An arginine at the end of a short helical stretch stands out on this target, a DUF3572 domain-containing protein from Minwuia sp. It sits beside an aspartate, at the edge of a patch of mostly nonpolar side chains. The binder was an antibody Fv. Every structure here was predicted, and every verdict on binding was inferred from those models rather than measured.

Target sequence: MRDERPTIMALNAVQHIAADEHLLSAFVQQAGVTPAEVRDRIMEPEFQAGVMDFIMGDEQLALDFCAAFGHPPESLKAVRRALPGAGTEYY

Starting design: VH: EVQLVESGGGVVQPGGSLRLSCAVSGFSVSSYGTHWVRQAPGKGLDWVSLITGKSGNTYYADSVKGRFTISRDSSKNSLYLQMNSLRTEDTALYYCAKSTSVEELEMLQRFDIWGQGTMVTVSS VL: DIQMTQSPSSLSASVGDRVTITCRASQSVSYELNWYQQKPGKAPKLLIYVTRLLQSGVPSRFSGSGSGTDFTLTISSLQPEDFATYYCQQSRDLPLTFGPGTKVDIK

Numbering runs sequentially along each chain. Antibody residues are marked heavy-chain or light-chain, and unmarked ones belong to the target. That arginine is Arg39, and the starting model placed light-chain CDR-L1 and CDR-L3 against it, with heavy-chain CDR-H3 lying across the nonpolar patch. Each step was compared with the working design, the best one up to that point.

The first step combined light-chain Y31I, R52P and L53W. The tyrosine, in CDR-L1, had rested on Met43. In CDR-L2, the arginine had lain against Arg2 and formed a salt bridge with Glu4, and the leucine had touched Glu4 and Ile8. The set was predicted to be very harmful. The variant could not be placed on the target with confidence, so there were no reliable contacts to explain why.

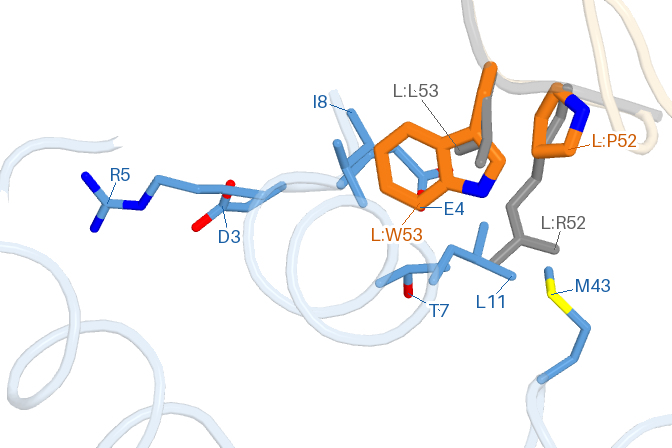
Light-chain L53W and R52P laid onto the starting pose near Glu4, Ile8 and Met43, with old side chains gray, new ones orange and target residues blue. Each close-up shows one of several predicted models, with close polar atoms joined by dashes; some don't hold up in repeat predictions, and the text doesn't count them.

Next came heavy-chain T100N with light-chain E32Y and Y49R. The threonine had grazed Gln15, the glutamate had made a salt bridge with Arg39, and the framework tyrosine had brushed Ile8 and Leu11. Together they were predicted to be harmful. The asparagine's backbone hydrogen-bonded to Gln15, the new tyrosine reached Arg39 and Ile42, and the arginine only skimmed Ile8. Losing the salt bridge may have mattered, as may putting a charge beside nonpolar residues.

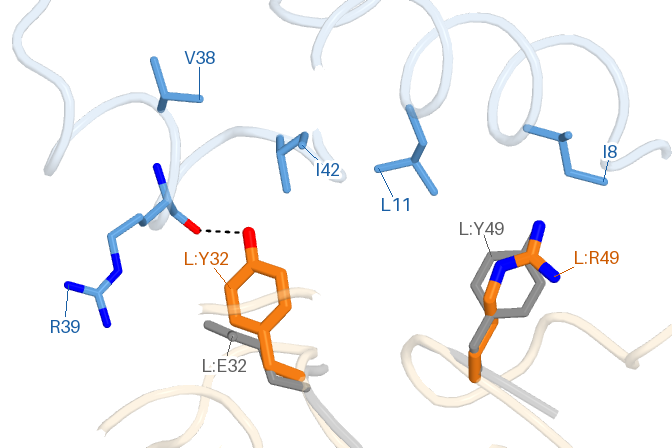
Light-chain E32Y and Y49R with Ile8, Leu11, Arg39 and Ile42.

Light-chain D93S replaced a CDR-L3 aspartate that had only glanced off Arg39. This was predicted to be harmless, with no real gain, and was not kept. The serine made no lasting contact, suggesting that the position lay too far out for its charge to count.

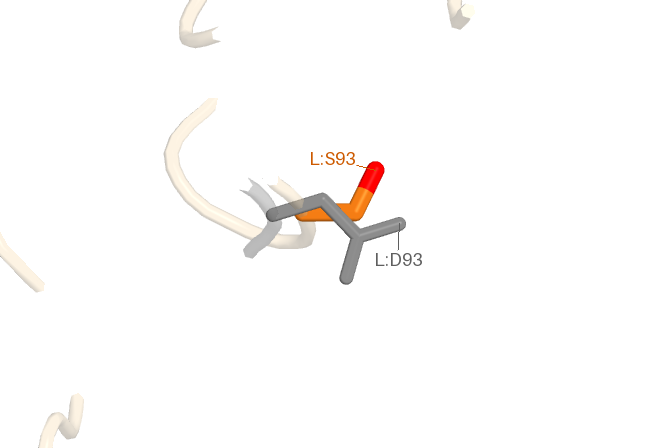
Light-chain D93S, with no target residue near enough to draw.

Three phenylalanines then went in together, as heavy-chain L108F and light-chain Y49F and L53F. The heavy-chain leucine had sat on Leu11, the tyrosine near Ile8 and Leu11, and the light-chain leucine on Glu4 and Ile8. The prediction was that this would be very harmful. Heavy-chain Phe108 and light-chain Phe53 both touched more of the target, but light-chain Phe49 lost touch and light-chain Arg52 no longer nestled against Arg2 and Glu4. The rings may have displaced their neighbors.

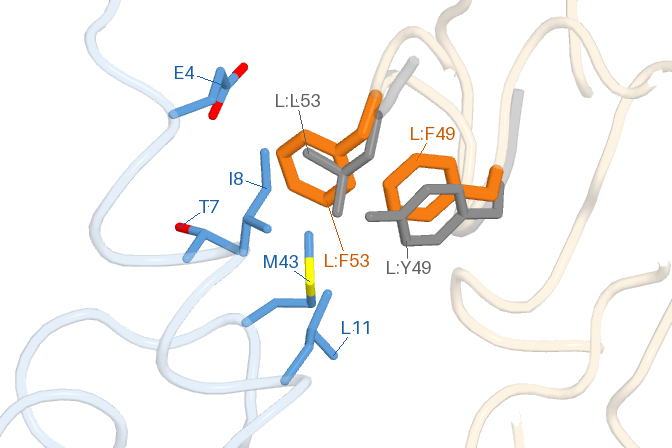
Light-chain L53F and Y49F with Glu4, Thr7, Ile8, Leu11 and Met43.

The following step made heavy-chain T100I and E104A with light-chain S30L. The threonine had been at the fringe of Gln15, the glutamate had leaned on Leu24, and the serine had had no regular partner. This combination was predicted to be helpful and became the working design. The isoleucine settled against Gln15, the alanine lay lightly by Leu24 and Pro35, and the leucine just reached Asp40. Taking a carboxylate off a nonpolar surface is a plausible benefit, although no substitution was tested alone.

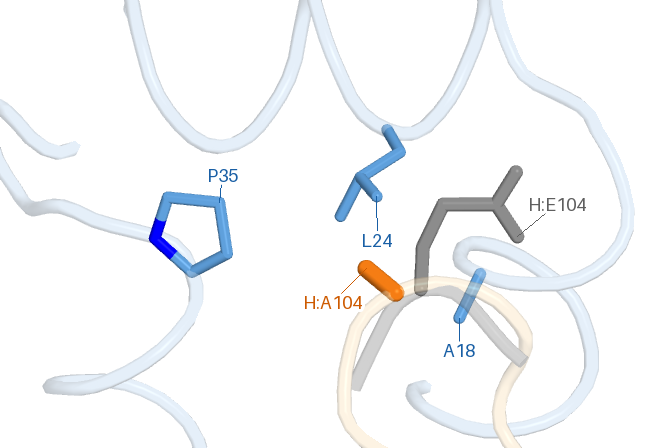
Heavy-chain E104A with Ala18, Leu24 and Pro35.

Light-chain R52E reversed the charge of the arginine that paired with Glu4 while sitting close to the like-charged Arg2. The reversal was predicted to be harmful. The glutamate formed a salt bridge with Arg2, but gave up the one with Glu4 and the close fit against both. Apparently the longer side chain's contacts outweighed its awkward neighbor.

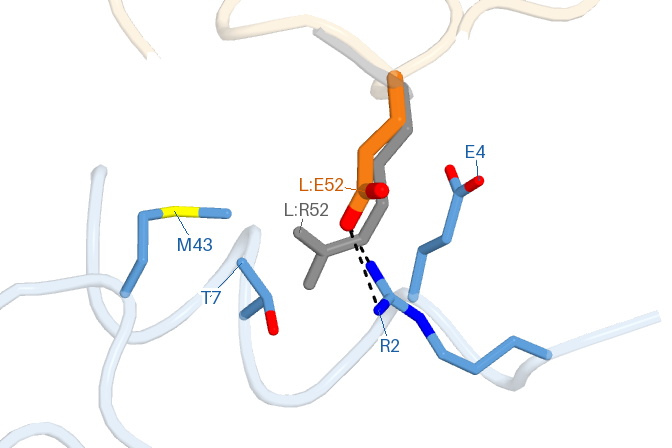
Light-chain R52E with Arg2, Glu4, Thr7 and Met43.

Light-chain R92Q changed a CDR-L3 arginine that formed a salt bridge with Asp40 and, despite their shared charge, hydrogen-bonded to Arg39 through its backbone. The models rated the substitution harmful. Glutamine kept the backbone bond, which points to the lost pairing with Asp40 as the cost.

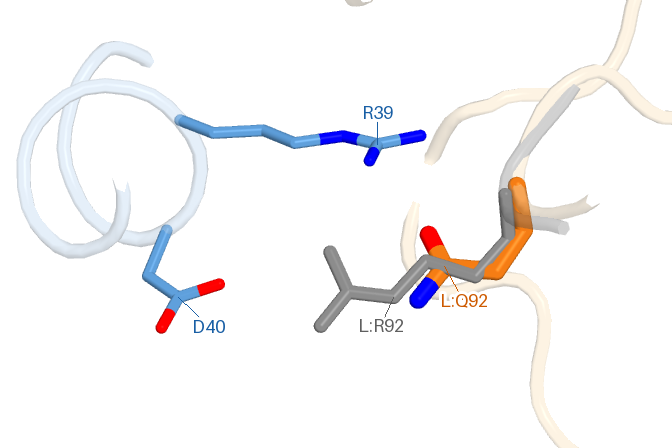
Light-chain R92Q with Arg39 and Asp40.

Heavy-chain L105R was then tried with light-chain L30A and S91R. The heavy-chain leucine had covered Pro35, the light-chain leucine had grazed Asp40, and the serine's backbone had bonded to Arg39. A harmful effect was predicted. Heavy-chain Arg105 found no stable partner, the alanine still grazed Asp40, and light-chain Arg91 lost the backbone bond. Light-chain Tyr31 also lost a hydrogen bond that it made to the Arg39 backbone in the working design. Extra positive charge probably suited neither Pro35 nor Arg39.

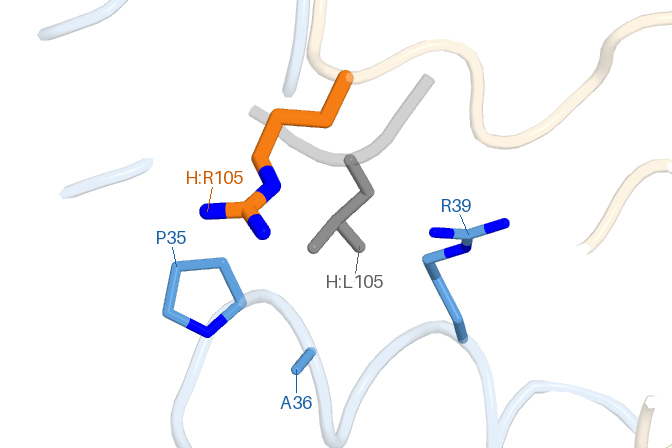
Heavy-chain L105R with Pro35, Ala36 and Arg39.

Another step joined heavy-chain M107K and L108N to light-chain Y31F. The methionine had lain against Arg39 and Ile42, the leucine against Leu11, and the tyrosine against Met43 while bonding to the Arg39 backbone. These were predicted to be very harmful as a group. The lysine kept only a faint contact with Arg39, and the asparagine left Leu11 for Arg39. The phenylalanine stayed on Met43 but had no hydroxyl for the bond. Any of these losses could have contributed.

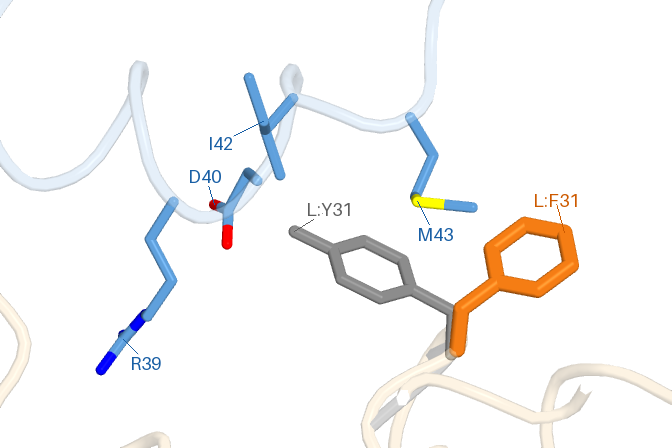
Light-chain Y31F with Arg39, Asp40, Ile42 and Met43.

Light-chain R92N returned to the arginine that paired with Asp40. It was predicted to be harmful. Asparagine kept the backbone bond to Arg39 and added another hydrogen bond there, but the salt bridge went, as did the backbone bond from light-chain Ser91. As with glutamine, a neutral amide seemed a poor replacement for the positive charge.

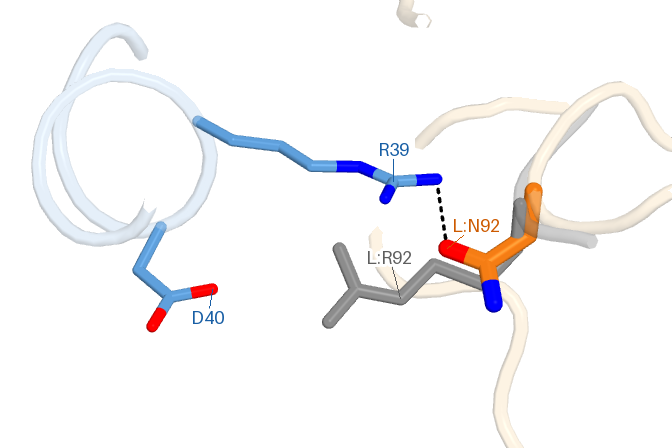
Light-chain R92N with Arg39 and Asp40.

Light-chain Y49K altered only the framework tyrosine at the edge of Ile8 and Leu11. For so light a contact, the predicted effect was strikingly large and harmful. The lysine did not engage the target, and the contacts do not explain the size of the drop. The tyrosine may support nearby loops, and neither arginine nor phenylalanine there had been part of a favorable variant.

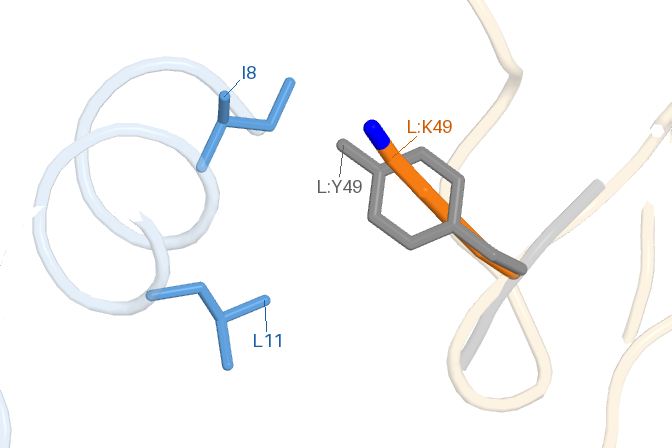
Light-chain Y49K with Ile8 and Leu11.

Light-chain Y31I, now made alone, removed the tyrosine that touched Met43 and bonded to the Arg39 backbone. It was predicted to be very harmful. Isoleucine still reached Met43 but could not make the bond, and contacts with Pro35 and Ile8 slipped elsewhere. Phenylalanine had lacked that bond too, suggesting that the hydroxyl helps anchor the pose.

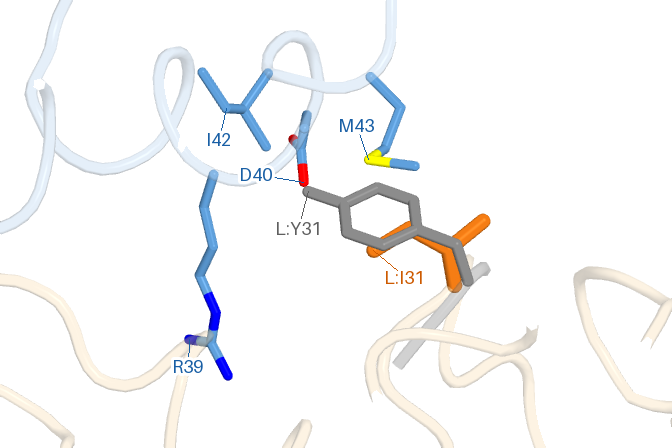
Light-chain Y31I with Arg39, Asp40, Ile42 and Met43.

Heavy-chain E103D shortened a CDR-H3 glutamate with no consistent target contact. Predicted to be harmless but no improvement, it was left behind. The aspartate kept the charge and likewise stayed clear of the target.

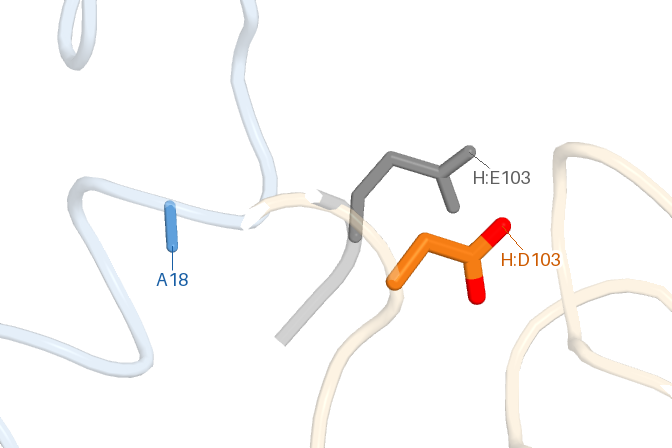
Heavy-chain E103D with Ala18.

Heavy-chain E106G stripped the side chain from another CDR-H3 glutamate that had no lasting contact. The change was predicted to be helpful and joined the working design. The glycine's backbone hydrogen-bonded to Arg39. Heavy-chain Ala104 took over Ala18 from heavy-chain Val102, light-chain Leu30 closed onto Asp40, and light-chain Tyr31 pressed against Arg39. Glycine's small size and flexibility probably let the loop sit closer.

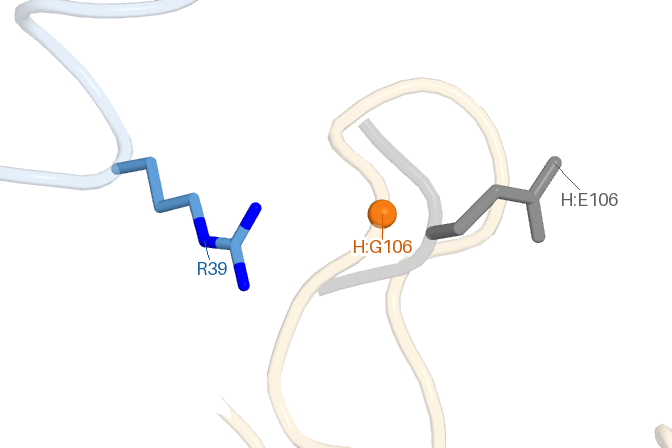
Heavy-chain E106G with Arg39.

Heavy-chain A104T and G106T came next, with light-chain L30Y. The alanine had rested on Ala18, the glycine had bonded to Arg39, and the leucine had met Asp40. The trio was predicted to be very harmful. Heavy-chain Thr104 merely brushed Leu24, heavy-chain Thr106 traded the backbone bond for a side-chain one, and the tyrosine lost Asp40. With heavy-chain Leu105 also leaving Pro35, the branched threonines may have distorted the loop.

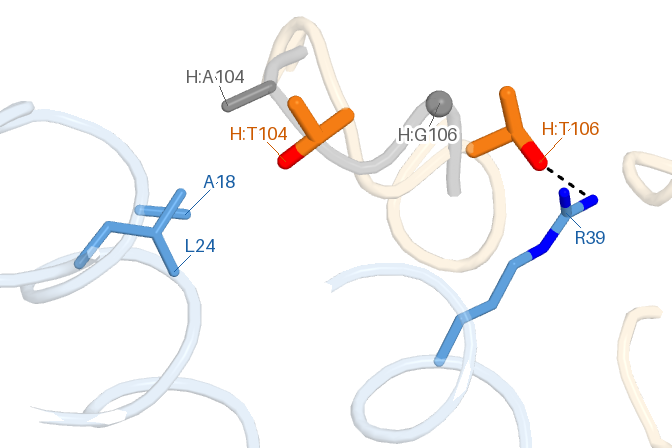
Heavy-chain A104T and G106T with Ala18, Leu24 and Arg39.

Heavy-chain G106E and M107F were then combined with light-chain L30S, replacing the glycine and methionine that met Arg39 and the leucine on Asp40. This step was predicted to be harmful. The phenylalanine held on to Arg39, but the glutamate and serine made no stable contact, and light-chain Tyr31 eased away from Arg39 and Ile42. Undoing the glycine's benefit is a likely part of the explanation.

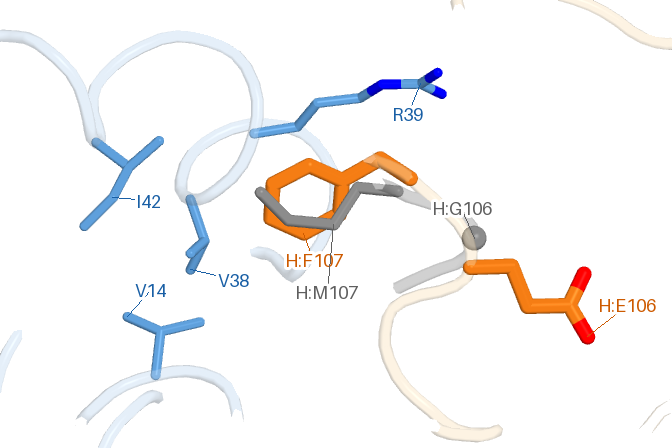
Heavy-chain M107F and G106E with Val14, Val38, Arg39 and Ile42.

Heavy-chain L108G and R110L were also tried with light-chain L30S. Neither heavy-chain residue steadily touched the target in the working design, while the light-chain leucine sat on Asp40. The set was predicted to be harmless, without an advantage, and was not adopted. None of the new residues held a contact, and light-chain Tyr31 loosened against Arg39. The leucine's contact with Asp40 therefore seemed dispensable, at least in this combination.

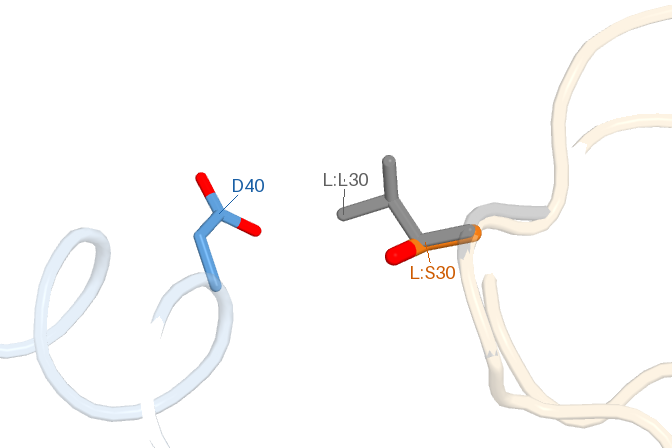
Light-chain L30S with Asp40.

The best design overall carried heavy-chain T100I, E104A and E106G and light-chain S30L. It was predicted to be far better than the start, with a confidently modelled interface.

Final design: VH: EVQLVESGGGVVQPGGSLRLSCAVSGFSVSSYGTHWVRQAPGKGLDWVSLITGKSGNTYYADSVKGRFTISRDSSKNSLYLQMNSLRTEDTALYYCAKSISVEALGMLQRFDIWGQGTMVTVSS VL: DIQMTQSPSSLSASVGDRVTITCRASQSVLYELNWYQQKPGKAPKLLIYVTRLLQSGVPSRFSGSGSGTDFTLTISSLQPEDFATYYCQQSRDLPLTFGPGTKVDIK

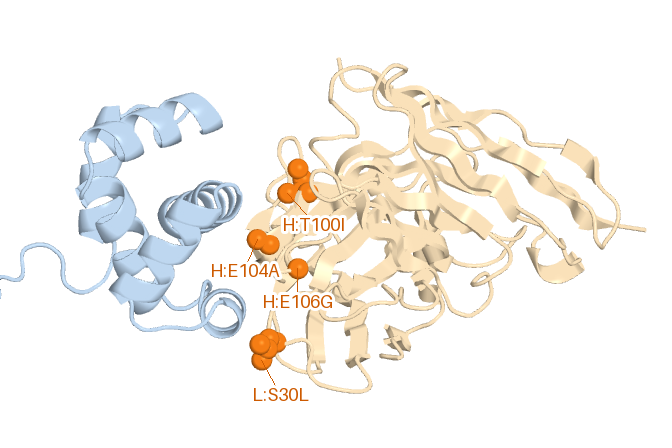
The final complex, with the target pale blue, the binder pale orange and the side chains that differ from the start as orange spheres.

The predictions favor a binder built around Arg39. In the best model, light-chain Glu32 supplied the opposite charge, heavy-chain Met107 lay alongside, and the backbones of heavy-chain Gly106 and light-chain Ser91 and Arg92 offered hydrogen bonds. Light-chain position 31 called for tyrosine, which bonded to the Arg39 backbone while covering Ile42 and Met43. Arginines at light-chain positions 52 and 92 were preferred for pairing with Glu4 and Asp40, even with positive neighbors close by.

On the nonpolar patch, the models favor modest aliphatic side chains: heavy-chain Ala104 on Ala18, heavy-chain Leu105 across Ala18, Leu24, Pro35 and Val38, and light-chain Leu53 by Thr7 and Ile8. They also favor glycine at heavy-chain position 106 and keeping light-chain Tyr49. They argue against giving up the salt bridges and, more tentatively because the substitutions mostly came in groups, against adding charge or bulk over that patch.